The target is a BppU N-terminal domain-containing protein, modelled with this sequence: MANYEDIVIKQGTDVAIELELINADGSKKDLTNHSVSAMMKRRYQDSANDPMTQAFNSVVVTPPTDGIVTLSLTNTQTDALTTRGRYLYDVELSYTDSAGNSIISRVVEGQIEVSPSVTK

The starting design is a 69-residue minibinder: QRLSYTWRIRLLPTKRDGDDEPEPRWELTGIVLGESRSISLSADVPPSAIAAARRELVRFMDEVVRAHQ

Modelled complex:
Amino acid sequence: MANYEDIVIKQGTDVAIELELINADGSKKDLTNHSVSAMMKRRYQDSANDPMTQAFNSVVVTPPTDGIVTLSLTNTQTDALTTRGRYLYDVELSYTDSAGNSIISRVVEGQIEVSPSVTK
Amino acid sequence: QRLSYTWRIRLLPTKRDGDDEPEPRWELTGIVLGESRSISLSADVPPSAIAAARRELVRFMDEVVRAHQ
């Protein structure tokens, strides 16, 4: 089950989301050979080409043994989100297991409220 | 003037067999202009509690920005 998180993005600002994955024993999740992708959309059915659909700049932070993922949008990207209100988003990790299977897990999902900027 | 808002999410996995361990939880942190505030919630909280935590952190971060004007 993915964890549900609501956040706010201020239009026209840089935004970062730092995700820290911790195992039950308190150790950091090993993200070696993992990749991450994340996207936000107005509606679930919107295509990747919709003007209000935005992929995050996403990376597993080095060293991958620290269990840290960073998602970001630049101020230009957030400025382009001109439709007010709530967007859906999720974050997926993927890796290839020892048997060669592609494993995809959604670690976070939620809504993003885009708050408009008055001053630019 | 460019502002960078950072949200940090710490995800603690659920312990299925822990009797005396605290309930699994996550921590949400809002960071702006070097100031931060964190809220911890258990994994089973209702969506309204999550929304309230988000609002409190947004209020905090907006206050920090206002104080730096």
């Amino acid at each position: 089950m993915a964890n549900y998180e609501d956040i706010v993005i201020k239009q026209g600002t840089d935004v970062a989301i730092e995700l820290e994955l911790i195992n039950a024993d308190g150790s950091k999740k090993d993200l070696t050979n993992h990749s991450v992708s994340a996207m936000m959309k107005r509606r679930y059915q919107d295509s990747a080409n919709d003007p209000m659909t935005q992929a995050f700049n996403s990376v597993v932070v080095t060293p991958p043994t620290d269990g840290i993922v960073t998602l970001s949008l630049t101020n230009t990207q957030t400025d382009a989100l001109t439709t007010r209100g709530r967007y859906l988003y999720d974050v997926e990790l993927s890796y290839t297991d020892s048997a060669g299977n592609s494993i995809i897990s959604r670690v976070v999902e939620g809504q993003i409220e885009v708050s408009p900027s008055v001053t630019k | 003037q460019r502002l960078s808002y950072t949200w940090r999410i710490r995800l603690l996995p659920t312990k299925r067999d822990g009797d005396d361990e605290p309930e699994p939880r996550w921590e949400l942190t809002g960071i702006v202009l070097g100031e931060s505030r964190s809220i911890s919630l258990s994994a089973d909280v209702p969506p309204s509690a999550i929304a309230a935590a988000r609002r409190e952190l947004v209020r905090f971060m907006d206050e920090v920005v206002r104080a730096h004007q």

All structures here are predictions, and every effect on binding is computed from them rather than measured.

The site is the edge of a target β-strand. The binder's first strand lies alongside it, making backbone hydrogen bonds to target Asp14, Ala16, Glu18, Glu20 and Ile22. This edge is acidic, and binder Arg2, Arg8 and Arg10 form salt bridges with Asp14, Glu18 and Glu20 respectively. The binder's helix covers a neighbouring target strand, from Asp6 to Lys10. Each mutant is made from, and compared with, the best design so far, called the parent.

## Mutant 1: Leu3 and Asp62

Swapping binder leucine 3 to valine and aspartate 62 to glutamate gives a poorer predicted binder. Leu3 rests against target Thr13 and pairs its backbone with Asp14, whereas valine only grazes them, and binder Arg2 loses its salt bridge. Glu62 keeps the bridge to target Lys10, so position 3 is the likelier cause, though neither swap is tested alone.

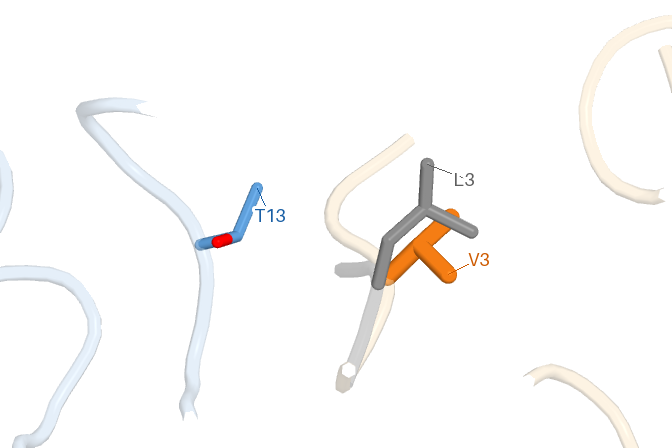
Leucine 3 to valine beside target Thr13, with the old side chain gray, the new one orange and the target's residues blue. Dashes in these pictures mark polar contacts in a single prediction; the discussion ignores those that don't recur across predictions.

## Mutant 2: Trp26

Changing tryptophan 26 to tyrosine leaves predicted binding about the same, and the parent stays. Either ring, projecting from the binder's second strand, lies against target Glu5. Binder Trp7 and Arg10 lose their packing with target Val8 and Glu20, apparently at little cost.

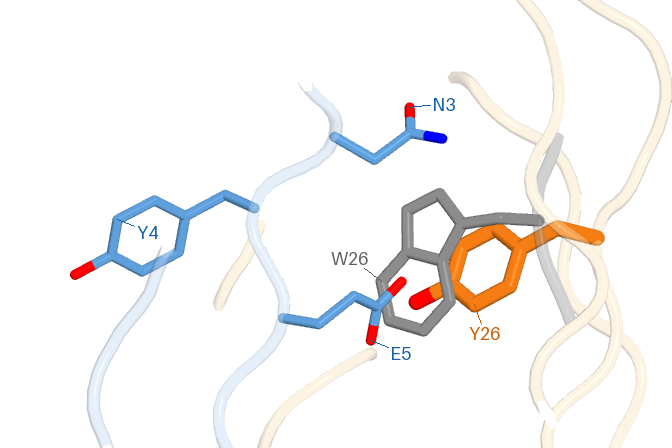
Tryptophan 26 to tyrosine, with target Asn3, Tyr4 and Glu5.

## Mutant 3: Ile50

Isoleucine 50 to arginine, in the helix, makes a far better predicted binder. Isoleucine only brushes target Tyr4 and Asp6, while the longer, positively charged arginine forms a salt bridge with Glu5. That glutamate also gains a hydrogen bond from binder Trp26 and contact with binder Leu11. Securing Glu5 seems to outweigh some packing lost by binder Trp7 and Arg10. This mutant becomes the parent.

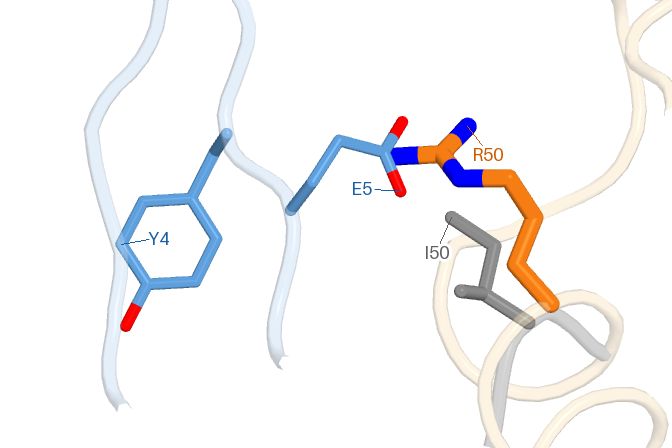
Isoleucine 50 to arginine near target Tyr4 and Glu5, with the old binder laid onto the new pose.

## Mutant 4: Arg16 and Asp62

Together, arginine 16 to methionine and aspartate 62 to arginine yield a far poorer predicted binder. Loop position 16 trades a faint contact with target Ala24 for packing against Met1. Position 62 loses its salt bridge to target Lys10 and merely skims Val118. Reversing the charge beside a lysine is a plausible cause, but the swaps are not separated.

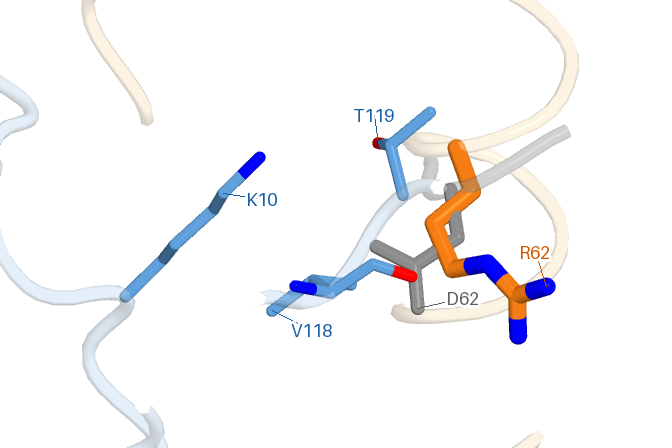
Aspartate 62 to arginine, with target Lys10, Val118 and Thr119.

## Mutant 5: Ile9

Predicted binding is far poorer after swapping isoleucine 9 to histidine. Ile9 sits midway along the paired strand, its backbone bonded to target Glu18 and Glu20 and its side chain against Glu5 and Leu19. The mutant cannot be placed reliably on the target. A polar ring may be ill suited to a space that takes a branched aliphatic group.

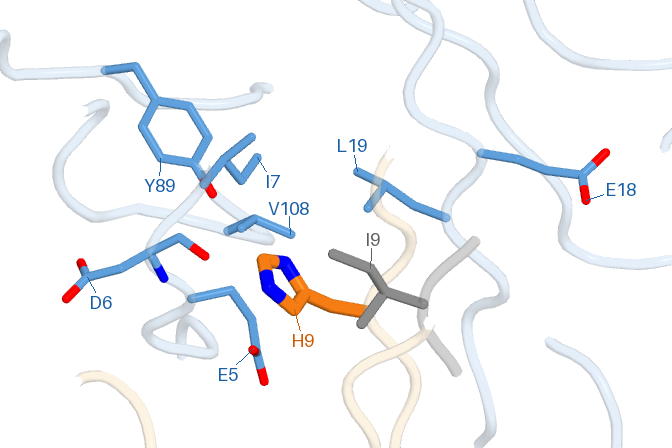
Isoleucine 9 to histidine, overlaid on the parent's pose, among target residues including Glu5, Glu18 and Leu19.

## Mutant 6: Arg2

Arginine 2 to serine produces a poorer predicted binder. In this parent Arg2, near the binder's tip, hardly reaches target Asp14 and Asn75, while serine hydrogen-bonds to both. Elsewhere binder Arg10 regains packing with target Glu20, and binder Leu11 leaves target Asn3. These contacts do not explain the decline.

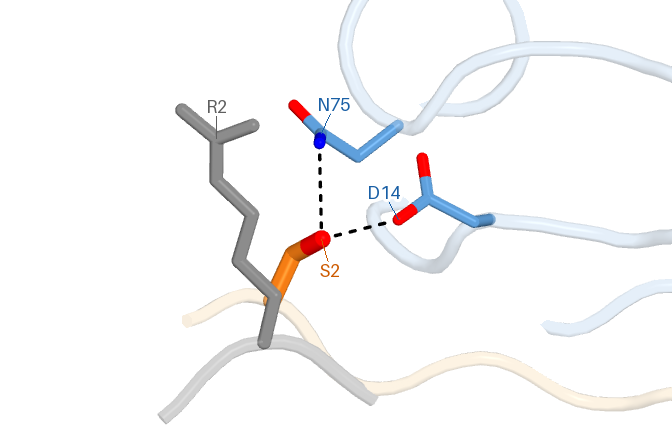
Arginine 2 to serine, with target Asp14 and Asn75.

## Mutant 7: Leu11

With leucine 11 changed to tyrosine, the design is a much poorer predicted binder. Leu11 nestles among target Asn3, Glu5, Leu19 and Leu21, and its backbone pairs with Glu20 and Ile22. No dependable complex emerges with tyrosine, whose long, rigid ring probably fits this recess badly.

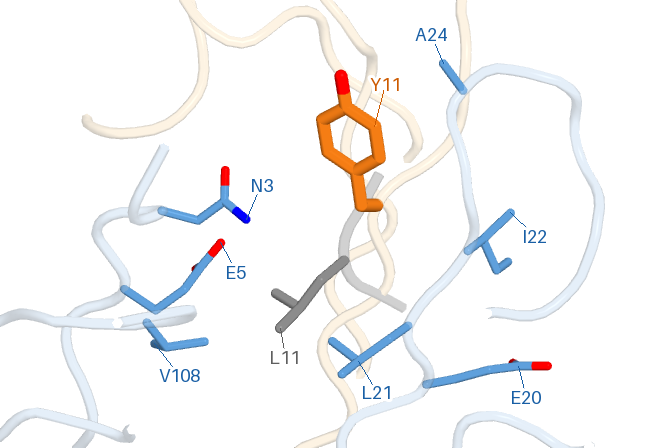
Leucine 11 to tyrosine, with target residues including Asn3, Glu5 and Leu21.

## Mutant 8: Arg10 and Arg54

Swapping arginine 10 to serine and arginine 54 to glutamine makes predicted binding far poorer. On the strand, a salt bridge to target Glu20 becomes a hydrogen bond. On the helix, Arg54's salt bridge to target Asp6 and packing with Asp6 and Val8 give way to a bond to the Asp6 backbone and contact with Ile7. Removing positive charge from an acidic site probably hurts, though each swap's share is unknown.

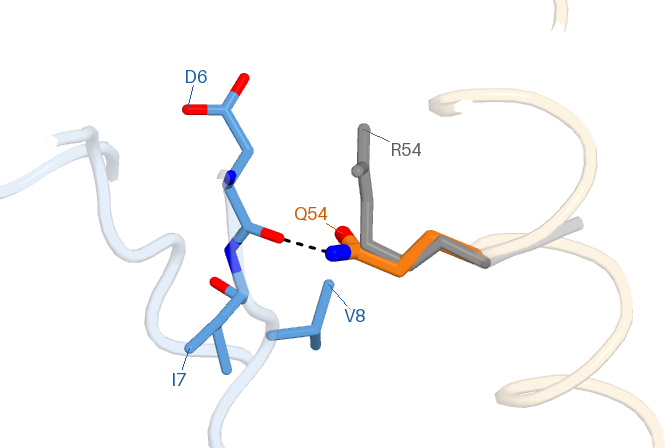
Arginine 54 to glutamine, with target Asp6, Ile7 and Val8.

## Mutant 9: Tyr5

Tyrosine 5 to arginine results in a far poorer predicted binder. The tyrosine lies against target Lys10 and Thr13. Arginine preserves the strand's backbone bonds to Asp14 and Ala16, but loses Thr13 and brings its positive charge close to Lys10. Repulsion and the loss of the ring's flat surface are both likely contributors.

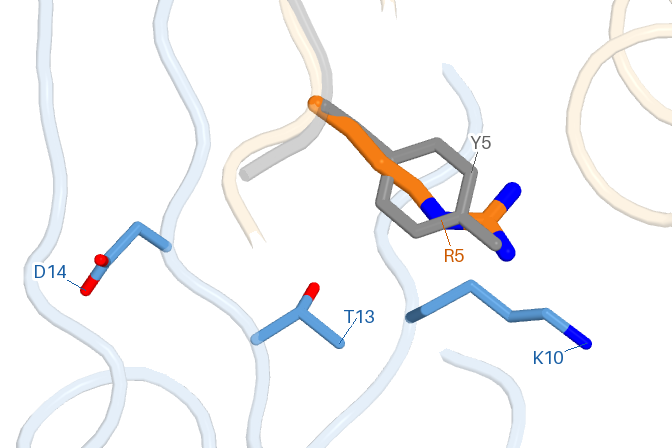
Tyrosine 5 to arginine, with target Lys10, Thr13 and Asp14.

## Mutant 10: Arg8 and Arg50

The mutant combining arginine 8 to lysine with arginine 50 to phenylalanine is a far poorer predicted binder. The parent's arginines bridge to target Glu18 and Glu5 respectively, but the mutant's placement is too uncertain to read contacts. Lysine keeps the charge and phenylalanine does not, which casts suspicion on position 50 without clearing position 8.

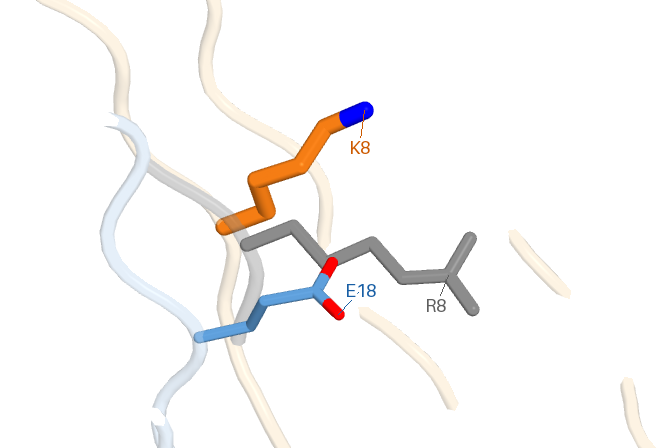
Arginine 8 to lysine beside target Glu18, with the mutant laid onto the parent's pose.

## Mutant 11: Pro13 and Trp26

Proline 13 to tyrosine, with tryptophan 26 to tyrosine, gives much poorer predicted binding and no trustworthy complex. In the parent, loop residue Pro13 sits against target Ile22, Asn23 and Ala24, and Trp26 hydrogen-bonds to target Glu5. Tyr26 is neutral in the starting design, but that design lacks this hydrogen bond, so either swap could be responsible here.

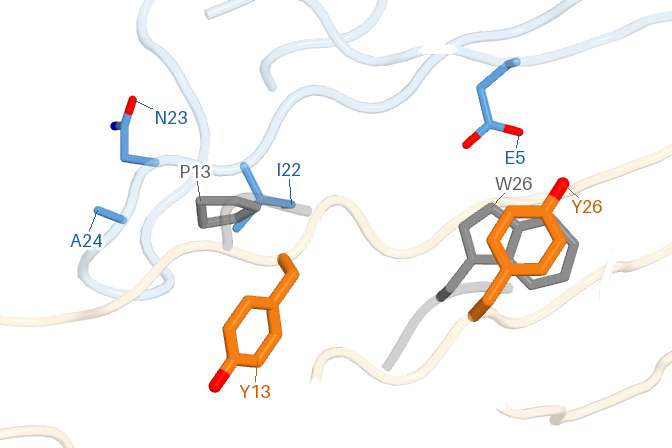
Proline 13 to tyrosine and tryptophan 26 to tyrosine, overlaid on the parent's pose, with target Glu5, Ile22, Asn23 and Ala24.

## Mutant 12: Arg10 and Leu11

Changing arginine 10 to tryptophan and leucine 11 to valine leaves a far poorer predicted binder. Its position on the target is unresolved. Tryptophan cannot replace the salt bridge to target Glu20, and valine may be too short to reach leucine's partners, such as target Leu19 and Leu21. Either loss could matter.

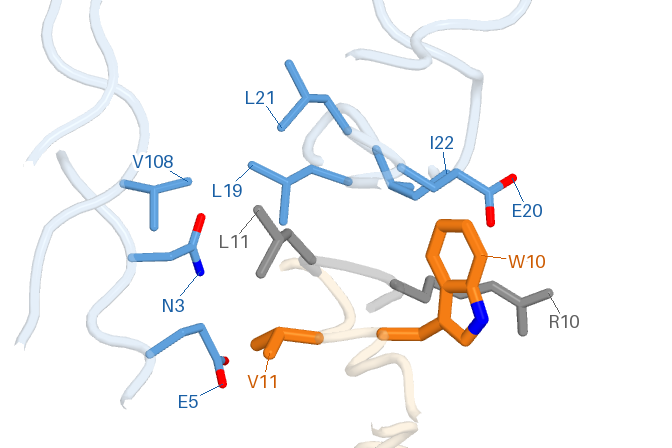
Arginine 10 to tryptophan and leucine 11 to valine, overlaid on the parent's pose, with target residues including Leu19, Glu20 and Leu21.

## Mutant 13: Leu3 and Val58

A far poorer predicted binder comes from leucine 3 to histidine plus valine 58 to tyrosine. His3 retains the backbone bond to target Asp14 but loses leucine's contact with Thr13. On the helix, Tyr58 keeps valine's contact with target Val8 and adds packing against Lys10 and a hydrogen bond to its backbone. The Thr13 loss may contribute, but the contacts do not account for so large a drop.

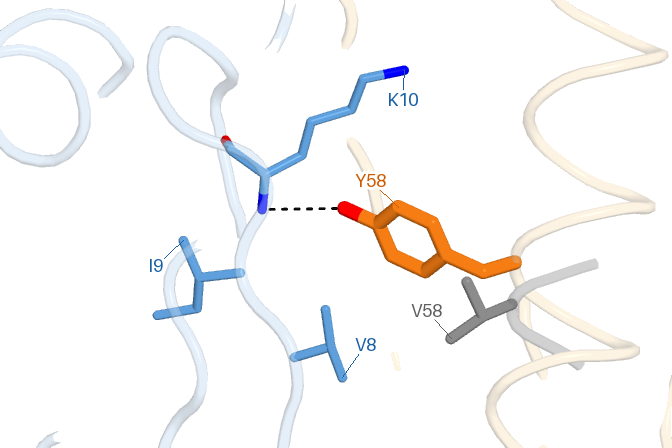
Valine 58 to tyrosine, with target Val8, Ile9 and Lys10.

## Mutant 14: Arg50

On its own, arginine 50 to tyrosine makes a far poorer predicted binder. Tyrosine cannot form the salt bridge to target Glu5, and the mutant has no convincing placement. Isoleucine also does much worse than arginine here, as does the double mutant carrying phenylalanine, suggesting that this position needs charge and reach more than bulk.

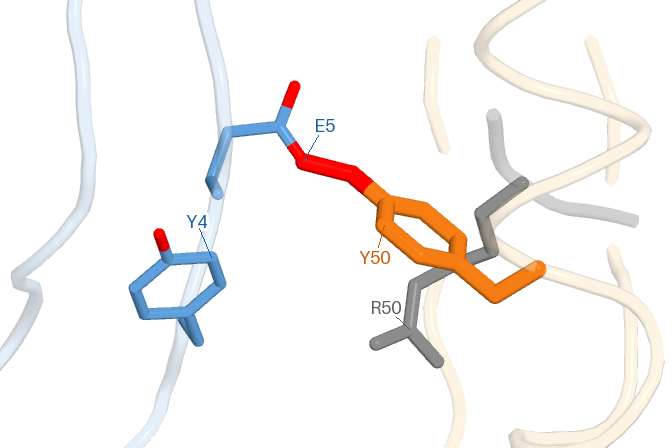
Arginine 50 to tyrosine, with target Tyr4 and Glu5.

## Mutant 15: Ile9

Isoleucine 9 to phenylalanine leads to far poorer predicted binding. The model is too uncertain to show what replaces isoleucine's contacts with target Glu5 and Leu19. Since a hydrophobic ring fares badly, as histidine does, the constraint at this position is probably one of shape.

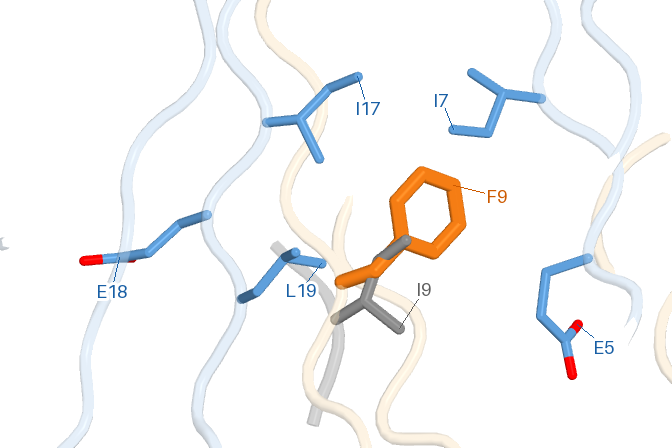
Isoleucine 9 to phenylalanine, with target Glu5, Ile7, Ile17, Glu18 and Leu19.

## Mutant 16: Ser4

Swapping serine 4 to asparagine, at the start of the first strand, gives a far poorer predicted binder. Serine scarcely meets target Asp14, whereas asparagine settles against it, and binder Arg2 gains contact with target Asn75. Nothing in these changes explains the result.

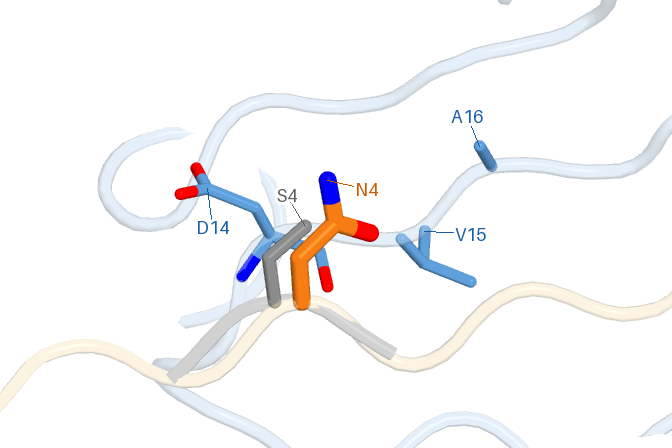
Serine 4 to asparagine, with target Asp14, Val15 and Ala16.

## Mutant 17: Leu11

The leucine 11 to arginine mutant is a much poorer predicted binder. Arginine gives up leucine's packing and its backbone bonds to target Glu20 and Ile22, leaving only glancing contacts, and binder Pro13 loses target Asn23. Packing gained by binder Trp7, Arg10 and Arg54 does not compensate. Even with target Glu5 nearby, a long charged chain seems unsuited to a recess lined by leucines.

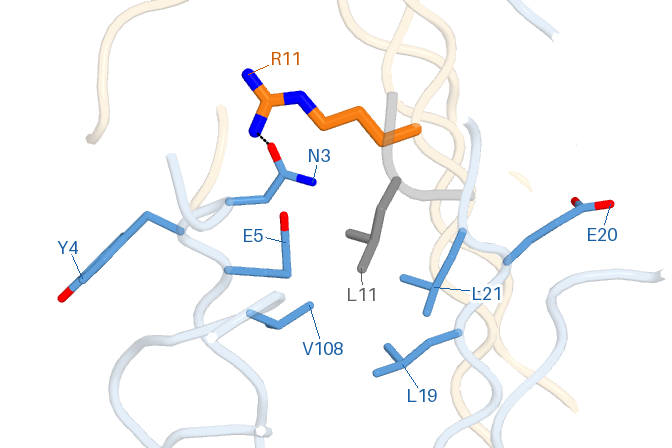
Leucine 11 to arginine, with target residues including Asn3, Glu5, Leu19 and Leu21.

## Mutant 18: Pro13 and Thr14

Proline 13 to leucine with threonine 14 to aspartate makes a better predicted binder, and both swaps are kept. Proline lies against target Ile22, Asn23 and Ala24. Leucine instead meets Leu21, Ile22 and Lys29, and forms backbone hydrogen bonds with Ile22 and Ala24. Binder Asp14, like the threonine, only grazes the target, while binder Ile9 and Leu11 shed some packing. Leucine has the backbone NH that proline lacks, so extended strand pairing is a plausible explanation, although neither swap is tested alone.

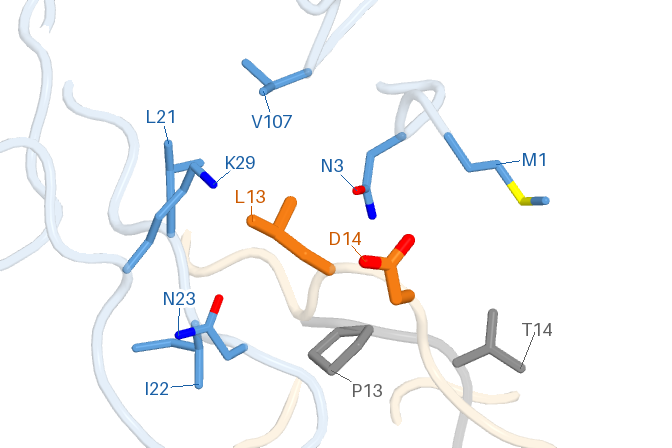
Proline 13 to leucine and threonine 14 to aspartate, with target residues including Met1, Leu21, Ile22 and Lys29.

## The resulting design

The best design is mutant 18, a far better predicted binder than the start, with a confidently modelled interface. It carries isoleucine 50 to arginine, proline 13 to leucine and threonine 14 to aspartate.

Its sequence is: QRLSYTWRIRLLLDKRDGDDEPEPRWELTGIVLGESRSISLSADVPPSARAAARRELVRFMDEVVRAHQ

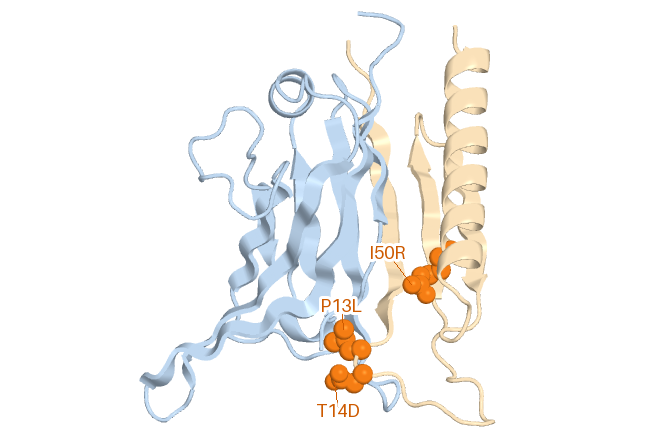
The whole final complex, with the target pale blue, the binder pale orange and the side chains that differ from the start as orange spheres.

## What this target wants

The predictions favor a binder strand paired with the target's edge from Asp14 to Ala24, through the backbones of binder positions 3, 5, 7, 9, 11 and 13. Their side chains are hydrophobic or aromatic: Leu3 and Tyr5 against target Thr13, Trp7 against Ile17, Ile9 against Leu19, and Leu11 and Leu13 against Leu21. Leu13 is supported only in company with binder Asp14.

They also favor positive charge aimed at particular carboxylates. The clearest case is binder Arg50 with target Glu5, which also accepts a hydrogen bond from binder Trp26. Binder Arg8, Arg10 and Arg54, facing target Glu18, Glu20 and Asp6, look worth keeping, as do Val58 against target Val8 and Asp62 opposite target Lys10, although the evidence for these comes from double swaps.

The predictions argue against rings at binder position 9, tyrosine or arginine at 11, uncharged bulk at 50, and positive charge near target Lys10. Serine at binder position 2 and asparagine at 4 are also disfavored despite adding local contacts, so an extra contact alone is no reason to expect tighter binding.